# Nanobody mutations against a bacterial GIY-YIG protein

The target is a bacterial GIY-YIG domain-containing protein, or possibly one domain of it. The site is mostly helical, with a contribution from a strand, and combines aromatic side chains with polar and positively charged ones.

Target sequence: MPNNERATAENLHHVYILKCSDGKSYTGCTNNLSNRLARHRKGQVHFTKSRLPVELITYITFNDKYKAYQFEKYLKSGSGRAFMNKRLI

Starting nanobody: QVQLVESGGGPVEAGGSLRLSCAASGRDIDKYAIAWFRQAPGKEREFLSVLLWKFNVVSIADSVKGRFTMSRDPAKITVYLQMNGLKPEDTAVYYCAARNINNERGFDDDKGYDDWGQGTQVTVSS

Backbone model:
Amino acid sequence: MPNNERATAENLHHVYILKCSDGKSYTGCTNNLSNRLARHRKGQVHFTKSRLPVELITYITFNDKYKAYQFEKYLKSGSGRAFMNKRLI
Amino acid sequence: QVQLVESGGGPVEAGGSLRLSCAASGRDIDKYAIAWFRQAPGKEREFLSVLLWKFNVVSIADSVKGRFTMSRDPAKITVYLQMNGLKPEDTAVYYCAARNINNERGFDDDKGYDDWGQGTQVTVSS
Repeated sequence: MPNNERATAENLHHVYILKCSDGKSYTGCTNNLSNRLARHRKGQVHFTKSRLPVELITYITFNDKYKAYQFEKYLKSGSGRAFMNKRLI
Repeated sequence: QVQLVESGGGPVEAGGSLRLSCAASGRDIDKYAIAWFRQAPGKEREFLSVLLWKFNVVSIADSVKGRFTMSRDPAKITVYLQMNGLKPEDTAVYYCAARNINNERGFDDDKGYDDWGQGTQVTVSS
């Protein structure tokens, strides 16, 4: 667990990576991973509904929502996608 | 520009453990990734692990996954490489190195790292 600082459960934020049916990834951030994955699998998330099924590859948990949002943003950048593709998935 | 100083190397028996330290100093550490590499005599430099400082996110090379872990102490601006189950094949000079996280080279490519420590020798005897 690379970023596992103490926090209440409602302050925890997860940056997660899915493998979609097109062979490409989807990156998201949520404070309730179980609920968010269920919504993806039910086709209730616009960006993944046409790319089902999805598979959770990994997730990283932050006790600071600002760091989680910044990491999600980084993974969506050019350098961040390279890191994700080589080192996380 | 980040200055890096490794320590903690030395002789160790096969099956033993060592923890290497890399103390970092410089401005804007949040912009950097810090990695461990090693180089055995006559071999190419080998990527071992990388930590993205701002996020405290770590990735370990497959060849040492399960034996090596990487961590940081933010108060000391220091990264660690914990090496367990050491083998004679782990004998090498171990380096820490720093690069900007927005550099486009792969994190396992030593040419992407601008700042290097002087290295610390690890010698694993059978």

All structures and binding effects here are computed, not measured. Numbering is sequential along each chain and follows no antibody scheme.

At the start, the nanobody's CDR2 loop sets Leu52, Phe55 and Val57 against a target patch that includes Ile60, Phe62, Phe71, Tyr74 and Phe83. CDR3 reaches target Tyr74, Ser79, Phe83 and Lys86, while binder Phe47, Ser59 and Ile60 meet target Arg87. Each variant is made from and compared with the current lead, the best design so far. Mutations are always in the binder.

## Ile101Thr

Ile101Thr, in CDR3, makes the nanobody far less likely to bind, by the model. Ile101 rests against target Tyr74 and hydrogen-bonds to it through the backbone, whereas the variant cannot be placed reliably. Threonine is also branched but is smaller and more polar, so it probably covers the aromatic ring less well.

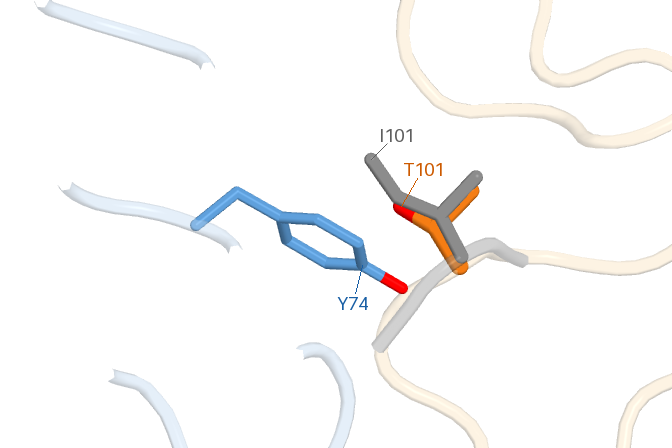
Ile101Thr overlaid on the earlier pose beside target Tyr74, with the old side chain gray, the new one orange and the target blue. Here and below, any dashes link polar atoms that lie close in one sampled model; the text follows the consensus of the predictions, so the two can differ.

## Asn56Gln + Asp108Glu

With Asn56Gln + Asp108Glu, predicted affinity is about the same, and the starting design remains the current lead. Position 56 in CDR2 only grazes the target with either amide. In CDR3, Glu108 still touches target Lys86 but lacks the salt bridge that aspartate makes. Binder Phe47 loses its contact with target Arg87, and Ser59 its hydrogen bond to that residue's backbone, at little apparent net cost.

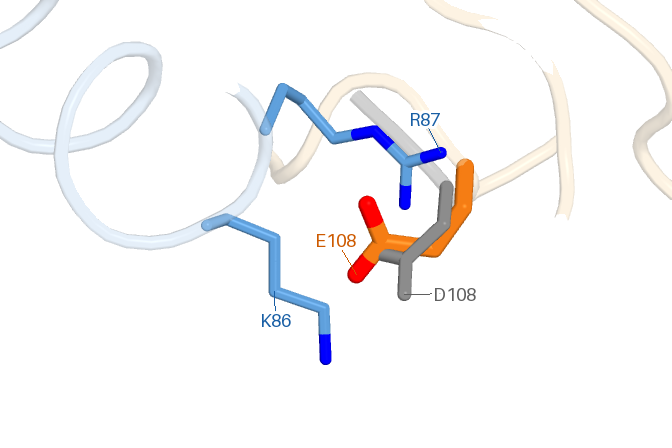
Asp108Glu with target Lys86 and Arg87.

## Glu104Gln

Glu104Gln gives higher predicted affinity and becomes the current lead. This CDR3 mutation removes a negative charge while keeping nearly the same shape. Both residues only brush target Ser79, so the contacts do not explain the gain.

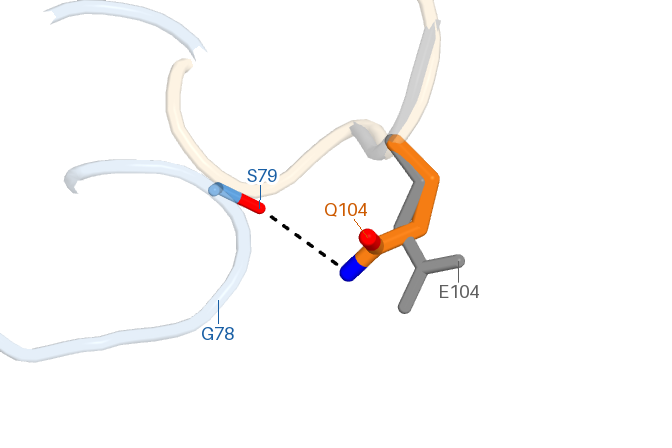
Glu104Gln near target Gly78 and Ser79.

## Asn102His + Asp108Glu

The CDR3 pair Asn102His + Asp108Glu is more likely to bind, by the model, and both mutations join Gln104 in the current lead. His102 keeps the backbone hydrogen bond to target Ser79 and adds contact with Tyr74, a suitable partner for its flat ring. The longer Glu108 lies along target Lys86 and forms its salt bridge with Arg87 instead.

Elsewhere, binder Phe55 replaces Lys54 in packing against target Lys67, and binder Ser59 loses its bond to the target Arg87 backbone. Asp108Glu brings no gain when paired with Asn56Gln, which points toward histidine, but neither mutation is tested alone.

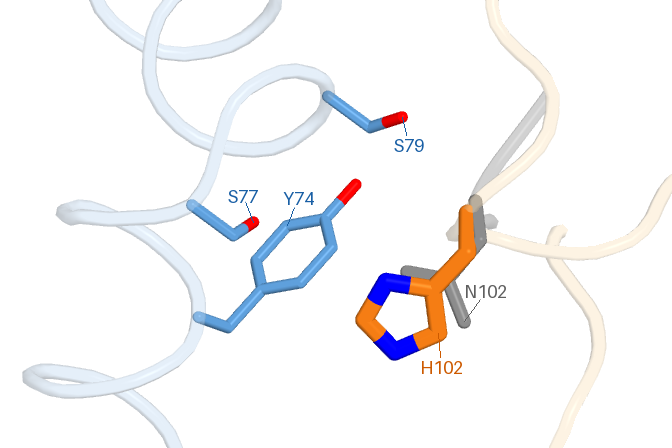
Asn102His with target Tyr74, Ser77 and Ser79.

## Gln104Glu + Phe107His

For Gln104Glu + Phe107His, predicted affinity is much lower. Position 104 stays at the fringe of target Ser79, and His107 in CDR3 meets target Phe83 as phenylalanine does, so the contacts reveal little. One mutation undoes an earlier gain, and the other puts a more polar ring against a hydrophobic one. Either may contribute in this version of the loop.

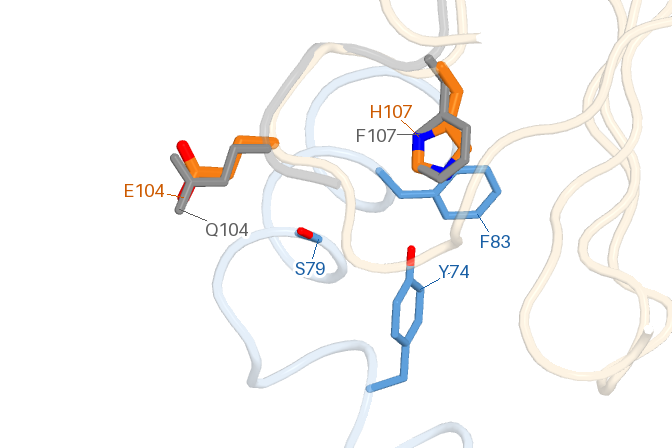
Phe107His and Gln104Glu with target Tyr74, Ser79 and Phe83.

## Ile101Arg + Phe107Leu + Glu108Asp

Ile101Arg + Phe107Leu + Glu108Asp is much less likely to bind, by the model. Arg101 retains the contacts with target Tyr74, Leu107 still meets Phe83, and Asp108 shifts the salt bridge from Arg87 back to Lys86. However, binder Phe55 loses target Lys67, and binder Asn103 loses its backbone bond to Ser79. These indirect losses suggest that the loops sit less well, though no single mutation can be blamed.

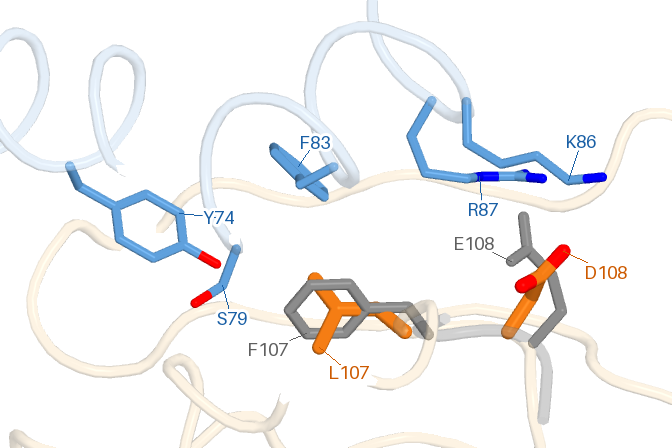
Glu108Asp and Phe107Leu with target Tyr74, Ser79, Phe83, Lys86 and Arg87.

## Leu52Pro + Lys54Arg + Phe55Leu

Changing CDR2 with Leu52Pro + Lys54Arg + Phe55Leu lowers predicted affinity sharply. In the current lead, Leu52 touches target Tyr74 and Phe83, Lys54 makes a backbone hydrogen bond to Lys67, and Phe55 nestles among Phe62, Lys67, Gln70, Phe71 and Tyr74.

The variant adopts a different pose, with Pro52 against target Tyr69, Leu55 making a backbone bond to target Lys65, and Arg54 lacking a lasting partner. Proline's backbone restriction and the loss of the aromatic ring could each disturb the original fit.

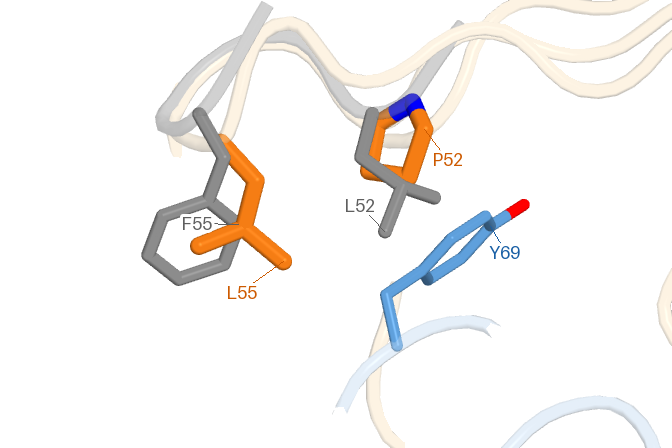
Phe55Leu and Leu52Pro near target Tyr69, with the old binder overlaid on the new pose.

## Gln104Lys

Gln104Lys leaves predicted affinity essentially unchanged and is not carried forward. Lysine, like glutamine, only skims target Ser79, although binder Lys54 regains packing against target Lys67. This peripheral position seems to tolerate a positive charge without profiting from it.

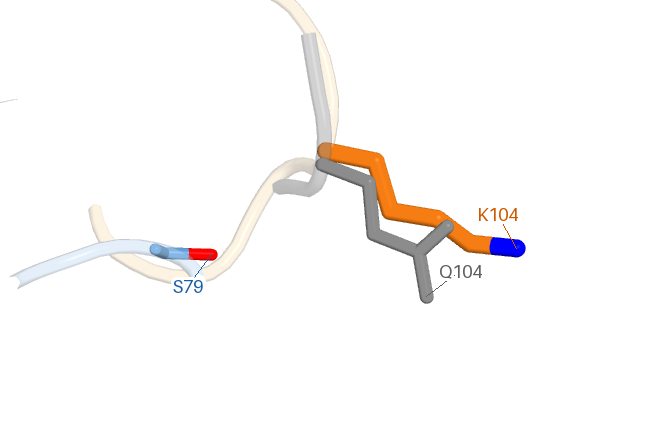
Gln104Lys beside target Ser79.

## Asn103Ser + Glu108Tyr

By the model, Asn103Ser + Glu108Tyr is far less likely to bind. In the current lead, Asn103 bonds through its backbone to target Ser79, and Glu108 engages target Lys86 and Arg87. No dependable arrangement emerges for the variant. Replacing an acid with a bulky neutral ring beside basic residues is a plausible cause, but serine may also alter the loop's shape.

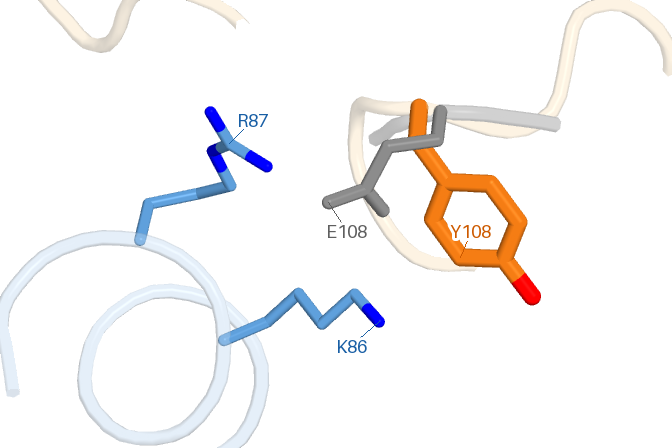
Glu108Tyr superimposed on the earlier pose, with target Lys86 and Arg87.

## Asn103Leu + Gln104Leu + Glu108Trp

Asn103Leu + Gln104Leu + Glu108Trp makes CDR3 more hydrophobic, and predicted affinity is far lower. Leu103 keeps the backbone bond to target Ser79, Leu104 settles against Gly78 and Ser79, and Trp108 lies across Lys86 and Arg87. Yet target Arg87 loses both the salt bridge and its hydrogen bond with the backbone of binder Ile60. The added nonpolar contact apparently does not make up for these polar interactions.

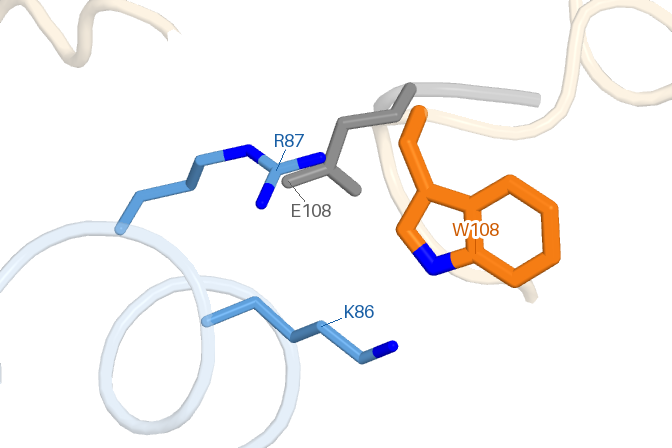
Glu108Trp with target Lys86 and Arg87.

## Gln104Val + Glu108Asn

The variant Gln104Val + Glu108Asn is much less likely to bind, by the model. Its position on the target is uncertain, so new contacts cannot be read. Neutral asparagine cannot reproduce the Glu108 salt bridge with target Arg87, and valine may constrain the loop near target Ser79. Removing the acid again accompanies a large loss, though always alongside other mutations.

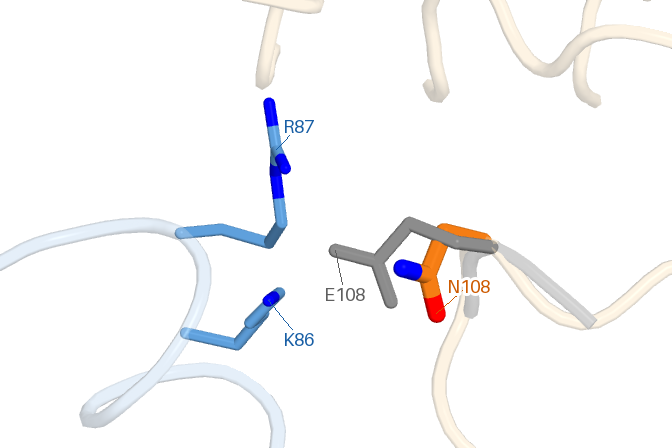
Glu108Asn overlaid on the earlier pose, with target Lys86 and Arg87.

## Phe55Asn

Phe55Asn alone gives much lower predicted affinity. The Phe55 ring fits among target Phe62, Phe71 and Tyr74 and also touches Lys67 and Gln70. With asparagine, the model finds no convincing complex. A small polar amide is probably a poor filling for this largely aromatic space.

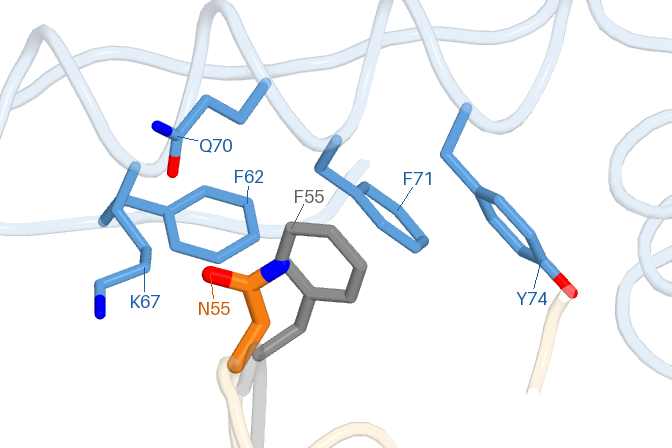
Phe55Asn on the earlier pose, among target Phe62, Lys67, Gln70, Phe71 and Tyr74.

## Val57Arg

With Val57Arg, the nanobody is far less likely to bind, by the model. Val57 in CDR2 sits against target Ile60, Phe71 and Phe83, and the variant has no trustworthy placement. Arginine likely brings too much length, along with a charge that is costly to bury among hydrophobic residues.

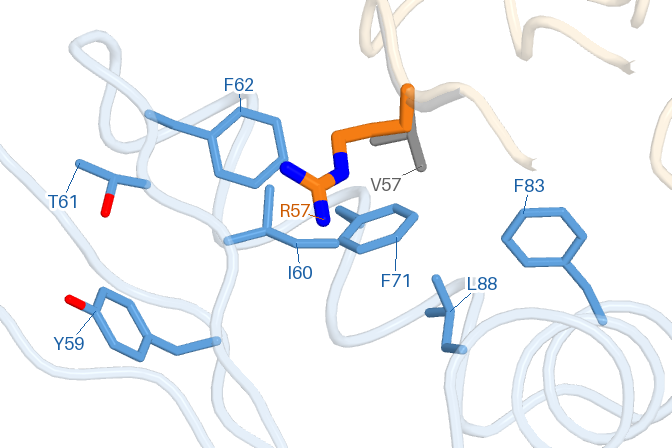
Val57Arg on the earlier pose, with target residues including Ile60, Phe62, Phe71 and Phe83.

## Leu52Tyr

Leu52Tyr greatly lowers predicted affinity. Leu52 contacts target Tyr74 and Phe83, but with tyrosine the model cannot settle on a pose. Aromatic neighbours do not guarantee room for another ring, and the larger, hydroxyl-bearing side chain may crowd this spot.

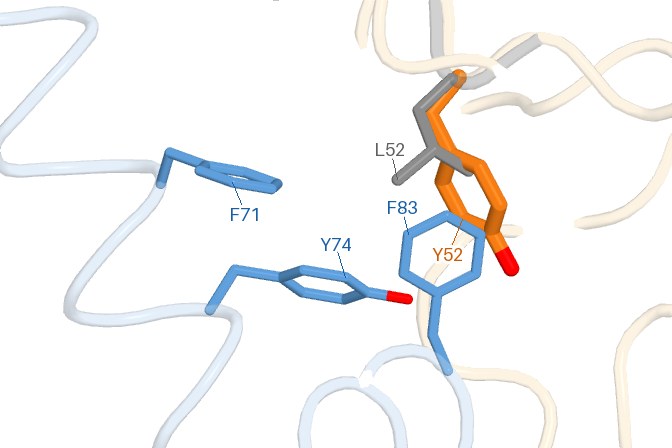
Leu52Tyr superimposed on the earlier pose, with target Phe71, Tyr74 and Phe83.

## Leu52Ile + Asn103Ser + Phe107Leu

For Leu52Ile + Asn103Ser + Phe107Leu, binding is much less likely, by the model. Ile52 and Leu107 both still reach target Phe83, but the pose shifts and position 52 loses target Tyr74. The backbone bonds from binder positions 102 and 103 to target Ser79 disappear, as does the contact between binder Phe55 and target Lys67. Chemically modest substitutions can together displace an interface, although their separate effects are unknown.

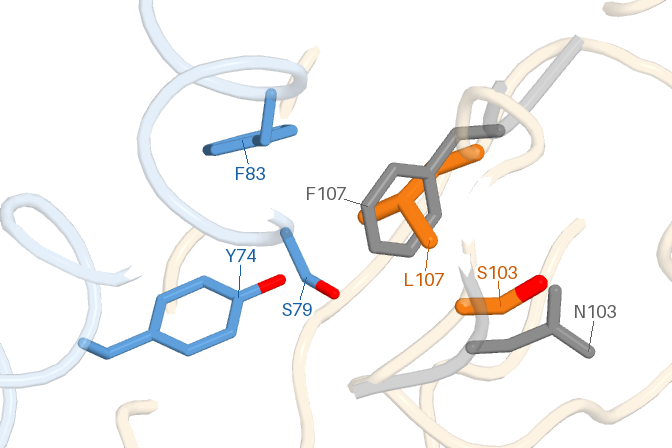
Phe107Leu and Asn103Ser with target Tyr74, Ser79 and Phe83.

## Gln104Glu + Phe107His + Asp109Pro

Gln104Glu + Phe107His + Asp109Pro has higher predicted affinity and becomes the current lead. Asp109 has no stable target partner, whereas Pro109 rests against target Lys86. Glu104 now sits against target Ser79, while His107 leaves Phe83 and only grazes Ala82. Binder Val50 picks up target Phe83, and Val57 trades Phe83 for Phe62. At target Arg87, binder Ser59 switches its hydrogen bond to the backbone, and binder Ile60 loses its bond.

Gln104Glu + Phe107His fares far worse on the same lead without proline, so Asp109Pro makes the difference in this combination. Its rigid ring may favor a CDR3 shape that accommodates the other two mutations.

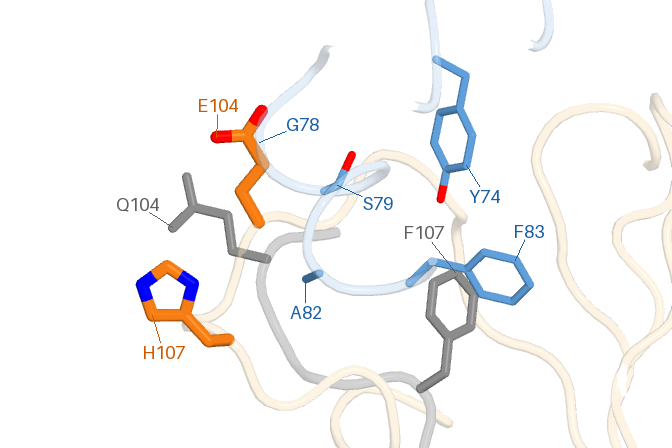
Gln104Glu and Phe107His with target Tyr74, Gly78, Ser79, Ala82 and Phe83.

## Leu52Met + Ile101Phe

Leu52Met + Ile101Phe makes binding far less likely, by the model. In the current lead, Leu52 touches target Phe83, while Ile101 lies against Tyr74 and makes backbone bonds to Tyr74 and Ser79. The variant yields no reliable complex. Both replacements are hydrophobic, which suggests a problem of size or shape at one or both positions.

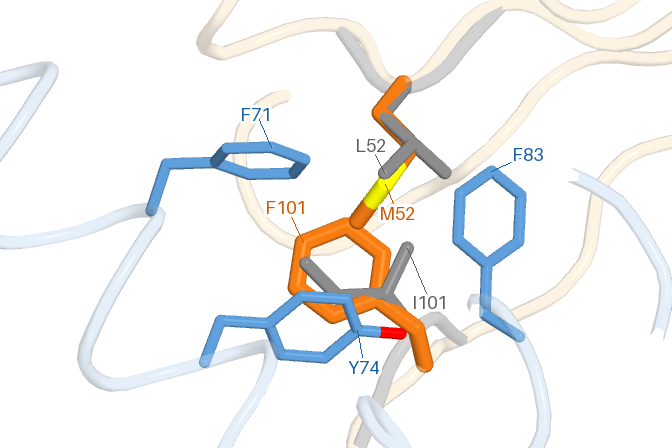
Leu52Met and Ile101Phe on the earlier pose, with target Phe71, Tyr74 and Phe83.

## Phe55Leu

With Phe55Leu, predicted affinity is much lower. Phe55 still spans target Phe62, Lys67, Gln70, Phe71 and Tyr74 in the current lead, and the leucine variant cannot be positioned with confidence. Taken with Phe55Asn, this suggests that the position needs a broad aromatic ring, since hydrophobicity alone falls short.

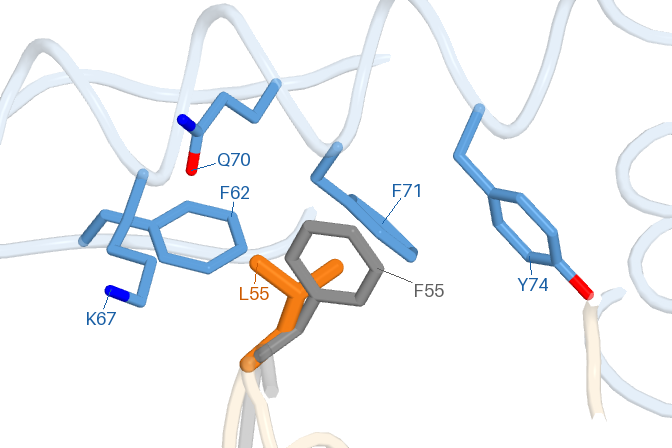
Phe55Leu overlaid on the earlier pose, among target Phe62, Lys67, Gln70, Phe71 and Tyr74.

## The resulting design and what the target wants

The best design carries Asn102His + Phe107His + Asp108Glu + Asp109Pro, with position 104 back at its original glutamate. Its predicted affinity is far higher than that of the start, and its interface is modelled with confidence.

Final nanobody: QVQLVESGGGPVEAGGSLRLSCAASGRDIDKYAIAWFRQAPGKEREFLSVLLWKFNVVSIADSVKGRFTMSRDPAKITVYLQMNGLKPEDTAVYYCAARNIHNERGHEPDKGYDDWGQGTQVTVSS

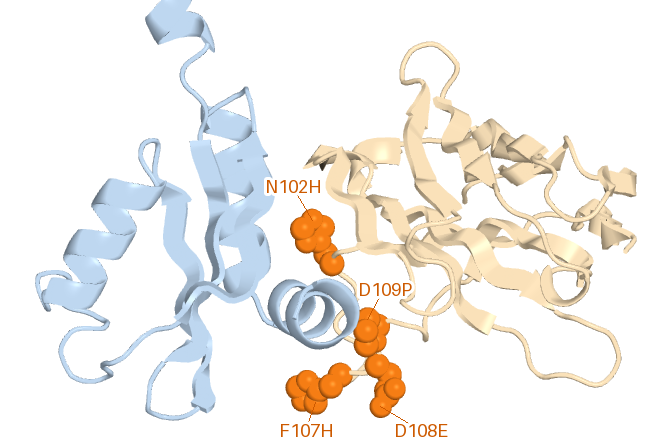
The whole final complex, with the target pale blue, the binder pale orange and side chains that differ from the start as orange spheres.

The predictions favor a closely fitted hydrophobic core. Binder Phe55 supplies an aromatic ring among target Phe62, Phe71 and Tyr74, with compact Val57 alongside, while aliphatic Val50 and Leu52 cover target Phe83. In CDR3, branched, nonpolar Ile101 and the His102 ring meet target Tyr74, and backbone hydrogen bonds tie the loop to Tyr74 and Ser79.

Near the target's basic residues, the predictions favor an acidic loop containing Pro109, which contacts target Lys86. In the final complex, the salt bridge to target Arg87 comes from binder Asp110 rather than Glu108, and binder Phe47 and Ser59 also hold that arginine. The preferred residues at binder positions 104 and 107 appear to depend on the rest of the loop.

The predictions argue against a smaller or polar residue at binder position 55, a long charged one at 57, a bulky ring at 52 and threonine at 101. Less directly, they also disfavor giving up the acid at 108, even for more hydrophobic contact.